The target is a UrcA family protein from Sphingomonas.

Target sequence: MLAAIVAAQFTIAVSAPAPGNLSEALYAASVDASGSRLCDRRTGARYAALFNRRYGARIRALTRYHESRYGPDPDFIITTSCRITLAPARELDRNHSRAMDRFDDTLRALERRFGPTDDIR

Starting binder: EKKLKKETAERLADAIRDSQSEAFDELEELFPGDKKFRKEIEKKKGEALKLYNELKNNPNVTKEEIRAFISKVDGFIYKLVEIYKKKEKKK

Predicted structure:
């Protein structure tokens, strides 16, 4: 229920359907790693900086390639409130490290699915 | 043009308000006996309700106005979390 509620409330499509949903998939996969929905602005900014330093260039390259092939993805609106973070800082950082690892795997999968076809070996 | 269809704007506002209500309920459960903290929560809930009603009464809601609503109420929640953390340090 929680995961389904978060997914159902996370985004609502606000424009006509498009052939790809890469932007929405990237957002959904990156929420925890990017710190984008934390109710703690200092911690969220720190996680966003770490996330963007590590993945920003790859995400931009992937989205630009996808957009050049298929046009811009439909816009979407995040409908969830910020996530309240009451755990101690060490636990938050461990959870963030795990979220970064999960995103790393997901980004590689997205790059395989939506990246340039000439990456085939 | 960034105006939303009325039905879409209403669905967005309602989904967002439901998520906000869950966050406020979570905060209320943290200090059930602390009247001062509850009073702050009720004040912010009232402000959020006012913003929600303004959206519902606006026939020309834009995506930017929806995003502003989310951001403003997130700010209320940020402040309440700060208050909670200050009180937790004193306990």
């Amino acid at each position: 229920m929680l995961a389904a509620i978060v997914a159902a409330q996370f985004t609502i499509a606000v424009s006509a359907p498009a052939p790809g949903n890469l932007s929405e998939a990237l957002y959904a996969a990156s929420v925890d790693a990017s710190g984008s929905r934390l109710c703690d602005r200092r911690t969220g900014a720190r996680y966003a900086a770490l996330f963007n330093r590590r993945y920003g260039a790859r995400i931009r390259a992937l989205t630009r390639y996808h957009e050049s092939r298929y046009g811009p993805d439909p816009d979407f609106i995040i409908t969830t409130s910020c996530r309240i973070t009451l755990a101690p800082a060490r636990e938050l950082d461990r959870n963030h490290s795990r979220a970064m690892d999960r995103f790393d795997d997901t980004l590689r999968a997205l790059e395989r699915r939506f990246g340039p076809t000439d990456d085939i070996r | 043009e960034k105006k939303l269809k009325k039905e879409t704007a209403e669905r967005l506002a309602d989904a967002i308000r439901d998520s906000q209500s869950e966050a406020f309920d979570e905060l209320e459960e943290l200090f059930p006996g602390d009247k001062k903290f509850r009073k702050e929560i009720e004040k912010k809930k009232g402000e959020a309700l006012k913003l929600y009603n303004e959206l519902k009464n606006n026939p020309n809601v834009t995506k930017e106005e929806i995003r502003a609503f989310i951001s403003k109420v997130d700010g209320f929640i940020y402040k309440l979390v700060e208050i909670y953390k200050k009180k937790e340090k004193k306990k």

All structures here are generated by models, and the effects on binding are predicted from those interfaces, not measured.

Problem: The reference is the best design so far, initially the starting binder. What happens when it takes L12H in helix 1 and K86E in helix 3?

Solution: Predicted affinity falls sharply, with no reliable placement on the target, and the reference stays. Binder L12 rests against target I12 and I77, while K86 has no steady partner. A polar histidine probably suits that greasy patch poorly.

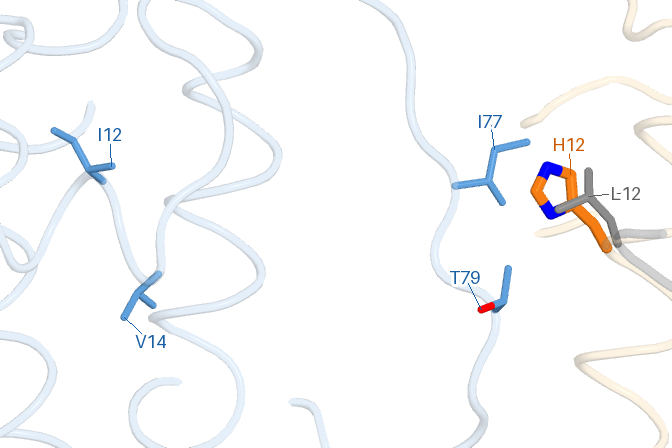
L12H near target I12, V14, I77 and T79, with the old side chain gray, the new one orange and target residues blue. These views use one predicted model apiece and draw its polar contacts as dashes; the text follows the consensus of the predictions, so the two can differ.

Problem: How does a mutant with S19E and Q20E in helix 1 and G75A in helix 3 fare?

Solution: Computed binding goes far down, and the docking becomes uncertain. In the reference, S19 sits against target T80 and hydrogen-bonds to the backbone and side chain of S81. Glutamate may be too long for that fit. Binder Q20 and G75 only graze target S81 and R41.

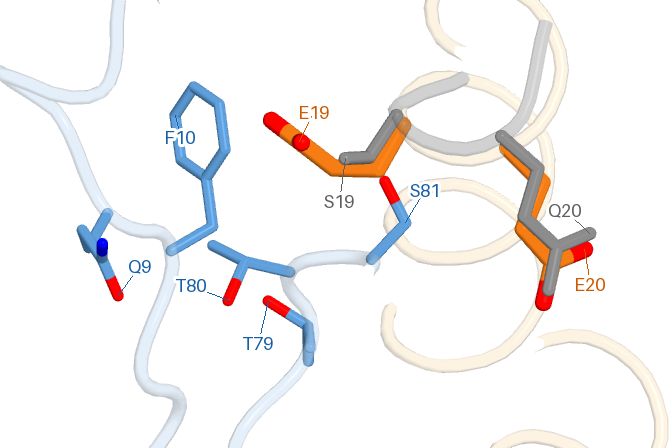
S19E and Q20E near target T79, T80 and S81.

Problem: What do L30M in helix 1 and R67Y in helix 3 do?

Solution: The pair is predicted to be harmful. Methionine keeps the leucine's contact with target L86. Tyrosine leans on target I77 but gives up the arginine's salt bridge to D75 and hydrogen bond to the F76 backbone, the likelier source of the loss.

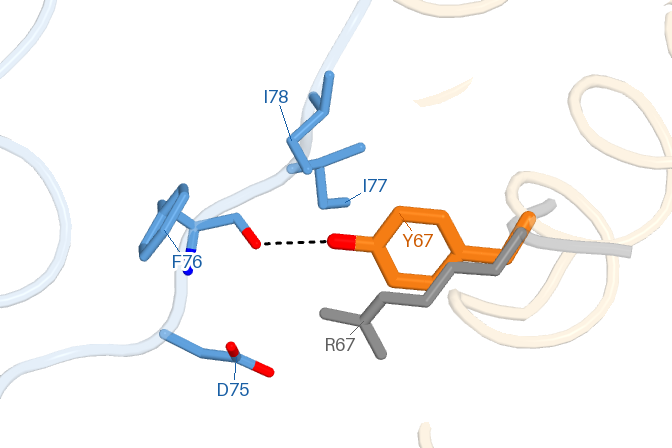
R67Y near target D75, F76 and I77.

Problem: How about K63H with R67Q, a turn apart on helix 3?

Solution: Predicted affinity decreases. Both original side chains form salt bridges with target D75. Histidine touches D75 and I77 without a bridge and loses V14, while glutamine only brushes I77 and I78. Binder K2 picks up a bridge to D75, apparently too little to compensate.

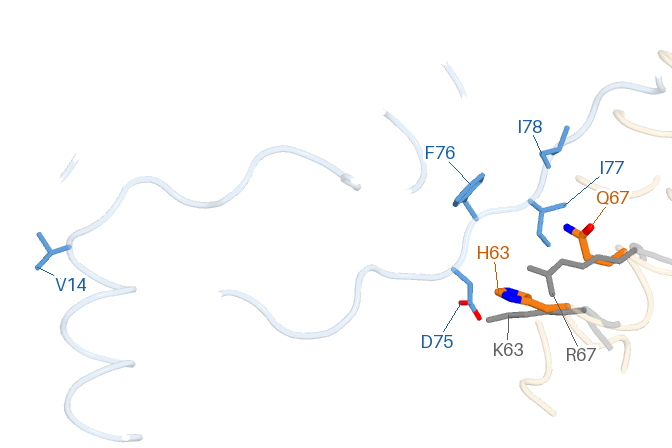
K63H and R67Q near target V14, D75, F76 and I77.

Problem: What follows from L4W in the opening loop, D18H in helix 1 and D74N in helix 3?

Solution: The mutant is predicted to be strongly deleterious, and no dependable complex emerges. Binder D74 pairs with target R37 and hydrogen-bonds to the C82 backbone, and neutral asparagine cannot keep the charge pairing. Tryptophan may also crowd target V14, where L4 sits. D18 has no stable contact.

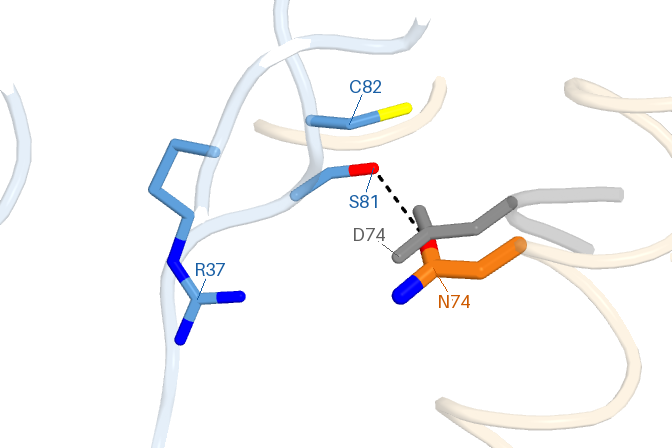
D74N near target R37, S81 and C82.

Problem: Where does A23V in helix 1, with K63M and Y84E in helix 3, leave the binder?

Solution: Computed binding goes down steeply. Valine gains contact with target I84, but methionine keeps only target I77, losing V14 and the D75 salt bridge, and glutamate abandons the tyrosine's partner, target L86. Elsewhere, binder S19 loses a hydrogen bond to target S81, packing on target C82 and I84 thins, and binder K89 approaches the like-charged target R42.

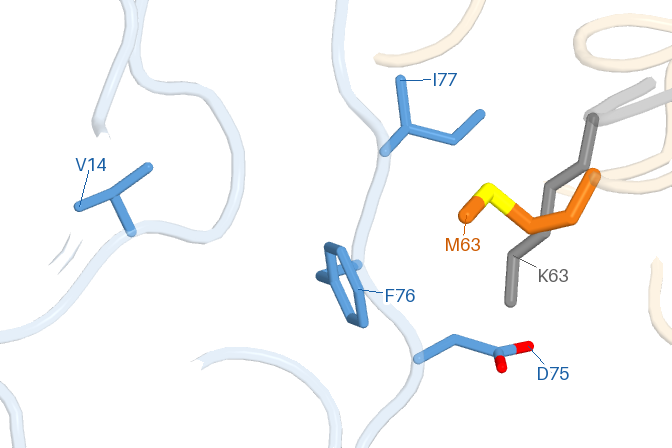
K63M near target V14, D75 and I77.

Problem: What if Y84E comes instead with L4I in the opening loop and I16E in helix 1?

Solution: Predicted affinity falls a long way, leaving no trustworthy binding mode. The original residues lie against target L86, V14 and T79, respectively. Putting charges at two of these packing sites is plausibly costlier than exchanging leucine for isoleucine.

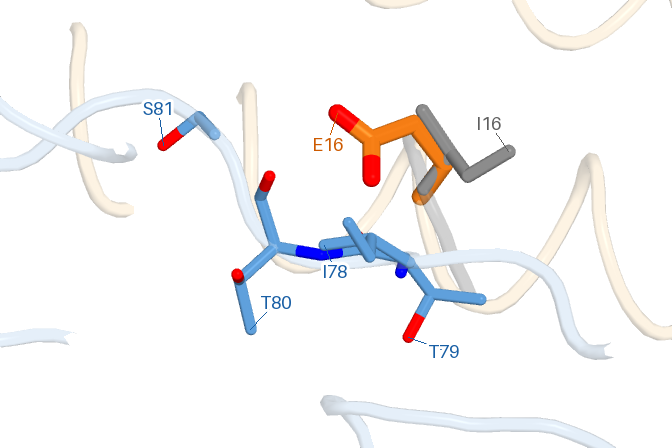
I16E near target T79 and T80, with the mutant laid onto the reference pose.

Problem: What is the effect of S19A in helix 1 and I77T in helix 3?

Solution: These changes are predicted to be deleterious. Alanine still meets target T80 but has no hydroxyl to bond with S81. Threonine keeps target C82 and I84 and lets go of C39. Binder V81 takes up C39, while D74 stops pressing against C82. Either change could contribute.

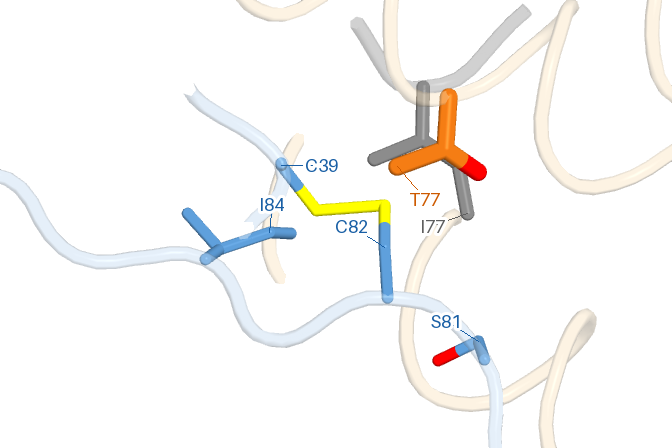
I77T near target C39, C82 and I84.

Problem: How does helix 1 respond to L12R, I16N and L30Q?

Solution: Predicted affinity decreases greatly, and the binder's position is unresolved. The original side chains cover target I12 and I77, T79, and L86, respectively. Making them all polar probably strips away too much hydrophobic surface.

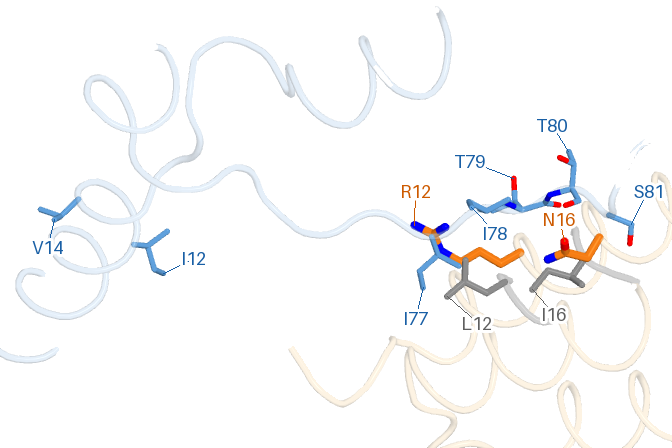
L12R and I16N near target I12, I77 and T79.

Problem: What comes of A23W and E26Y in helix 1, plus Y78R in helix 3?

Solution: The combination is predicted to be very harmful, with no convincing docking. Binder Y78 lies against target C39, R41 and C82, so arginine there could repel R41. The new rings may also crowd target I84, which E26 contacts and A23 just reaches.

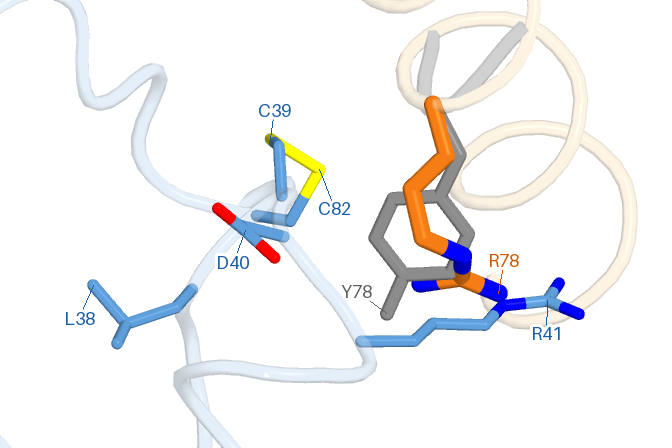
Y78R near target C39, R41 and C82, with the mutant laid onto the reference pose.

Problem: What about S19L and E22H in helix 1, with I66L in helix 3?

Solution: Computed binding drops heavily, and the model finds no secure arrangement. Leucine cannot make the serine's side-chain hydrogen bonds at target S81. Binder E22 has no regular partner, and I66L is a conservative change beside target I77, so position 19 is the main suspect.

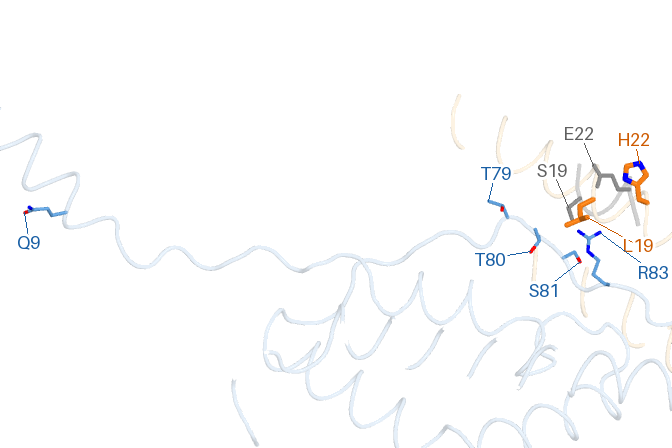
S19L and E22H near target T80, S81 and R83.

Problem: How do E26N and E29K in helix 1 and Y78S in helix 3 turn out?

Solution: Predicted affinity rises, and this mutant becomes the reference. Serine gives up the tyrosine's contact with target C82 but stays against C39 and R41, now hydrogen-bonding to the C39 backbone and to R41. Those bonds may explain the gain, though no mutant isolates them. Neither N26 nor K29 steadily touches the target, so position 26 loses target I84, and binder Y84 also leaves L86.

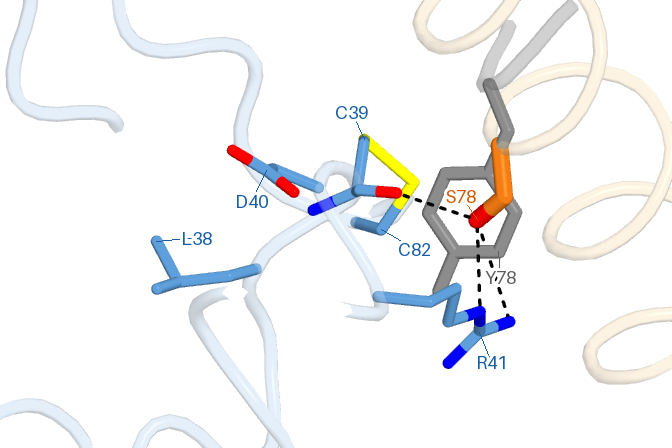
Y78S near target C39, D40, R41 and C82.

Problem: What do I77L and E82D, both in helix 3, do to this reference?

Solution: Computed binding goes up, and both changes carry forward into a new reference. Leucine keeps target C39 and C82 but releases I84, while binder position 82 still has no steady partner. Binder N26 and K29 now reach target I84 and L86, and A15 eases off T79. The altered branching at 77 may let helix 1 settle differently.

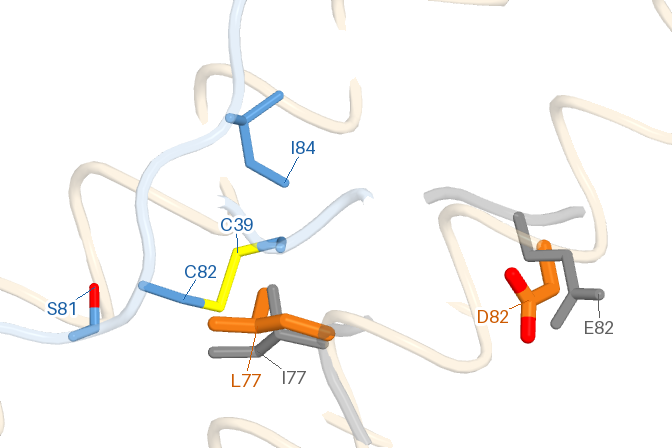
I77L and E82D, with target C39, C82 and I84.

Problem: What happens with G75D and K79D in helix 3?

Solution: The pair is predicted to be neutral, so the reference stays. These positions previously had little or no target contact. Both new aspartates, along with binder D82, form salt bridges to target R41, but S78 loses its hydrogen bond to that arginine. The trade seems to cancel out, perhaps because exposed salt bridges add little in water.

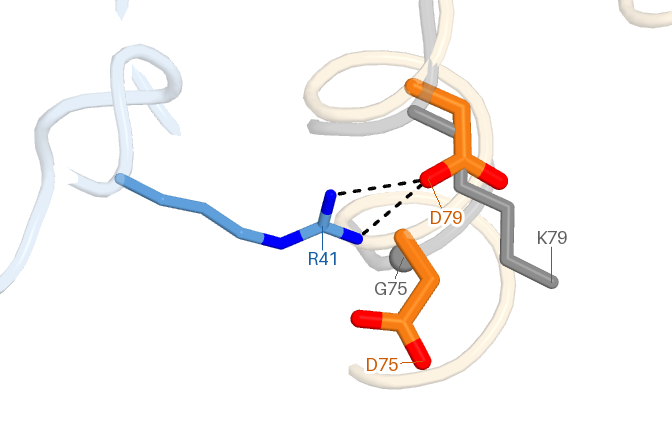
G75D and K79D near target R41.

Problem: How does L27F in helix 1 combine with L77I and K85F in helix 3?

Solution: Predicted affinity plunges, and the complex is no longer well defined. Isoleucine at 77, facing target C39 and C82, is tolerated in earlier references, which points toward the phenylalanines. F27 may be too bulky against target I84, and F85 cannot keep the lysine's salt bridge to target D40.

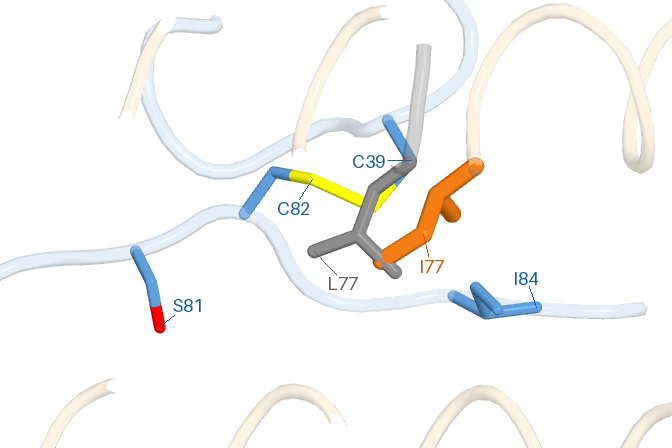
L77I near target C39, C82 and I84.

Problem: What do A15L, I16N and S19T do along helix 1?

Solution: Together they are predicted to be harmful. Leucine reaches target T79 and T80 more fully than alanine, but asparagine loses T79, and binder K29 leaves target L86. Threonine merely skims target S81, without the serine's hydrogen bonds, suggesting that a hydroxyl alone is not enough.

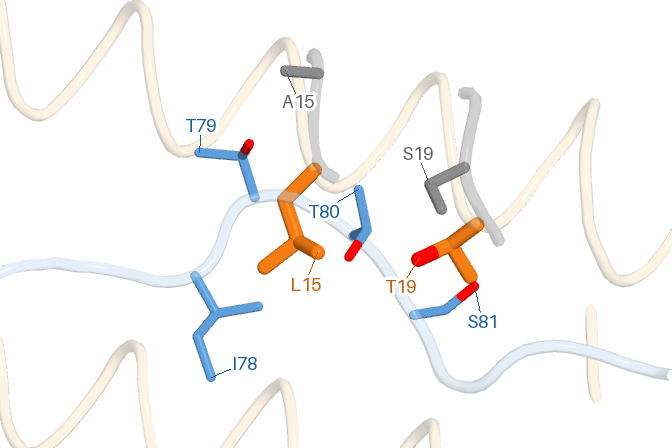
A15L and S19T near target T79, T80 and S81.

Problem: What results from S19M and A23L in helix 1, with R67F in helix 3?

Solution: Computed binding goes down substantially, and the binder shifts. Methionine keeps target T80 but not the S81 hydrogen bonds, leucine makes only glancing contact, as alanine does, and phenylalanine loses target D75 and F76. Binder N26 and K29 come off target I84 and L86. New contacts, from binder Q20 and D74 to target S81 and from I70 to T79, apparently fail to compensate.

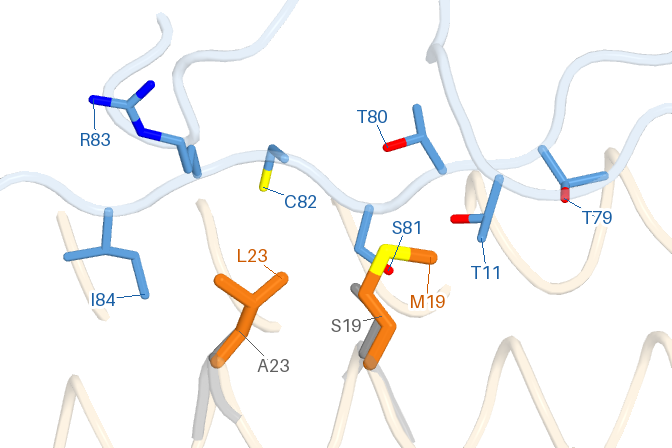
S19M and A23L near target T80, S81 and I84, with the old binder laid onto the new pose.

The best design overall carries E26N, E29K, I77L, Y78S and E82D. Its predicted affinity is far above the starting binder's, and its interface is modelled with confidence.

Final binder: EKKLKKETAERLADAIRDSQSEAFDNLEKLFPGDKKFRKEIEKKKGEALKLYNELKNNPNVTKEEIRAFISKVDGFLSKLVDIYKKKEKKK

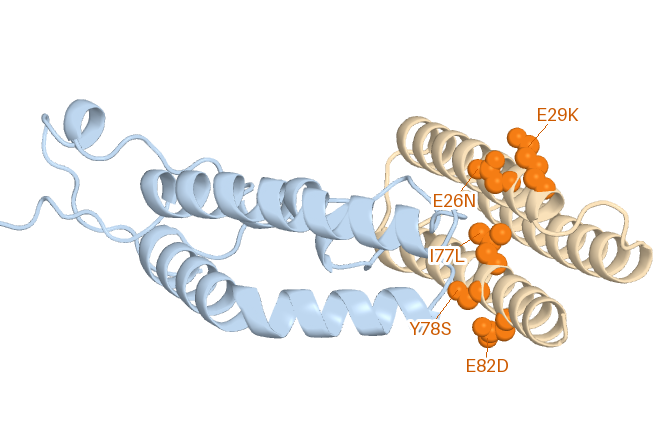
The final complex, with the target pale blue, the binder pale orange and changed side chains as orange spheres.

The predictions favor a binder whose helices 1 and 3 meet the target's loops with well-placed polar groups. Serine at 19 bonds to target S81, and serine at 78 to the C39 backbone and R41. Binder R67, D74 and K85 supply opposite charges for target D75, R37 and D40.

Around these, the models prefer medium-sized hydrophobic side chains: I16 on target T79, L27 and L30 along I84 and L86, L77 on C39 and C82, and V81 beside C39. Binder N26, K29 and K63 add packing against target I84, L86 and I77.

Because changes always come in groups, individual preferences remain inferences. The predictions argue against replacing S19, removing the charges at 63, 67, 74 or 85, making 12 or 16 polar, and crowding target I84 with aromatic rings. Extra acids around target R41 bring no predicted gain.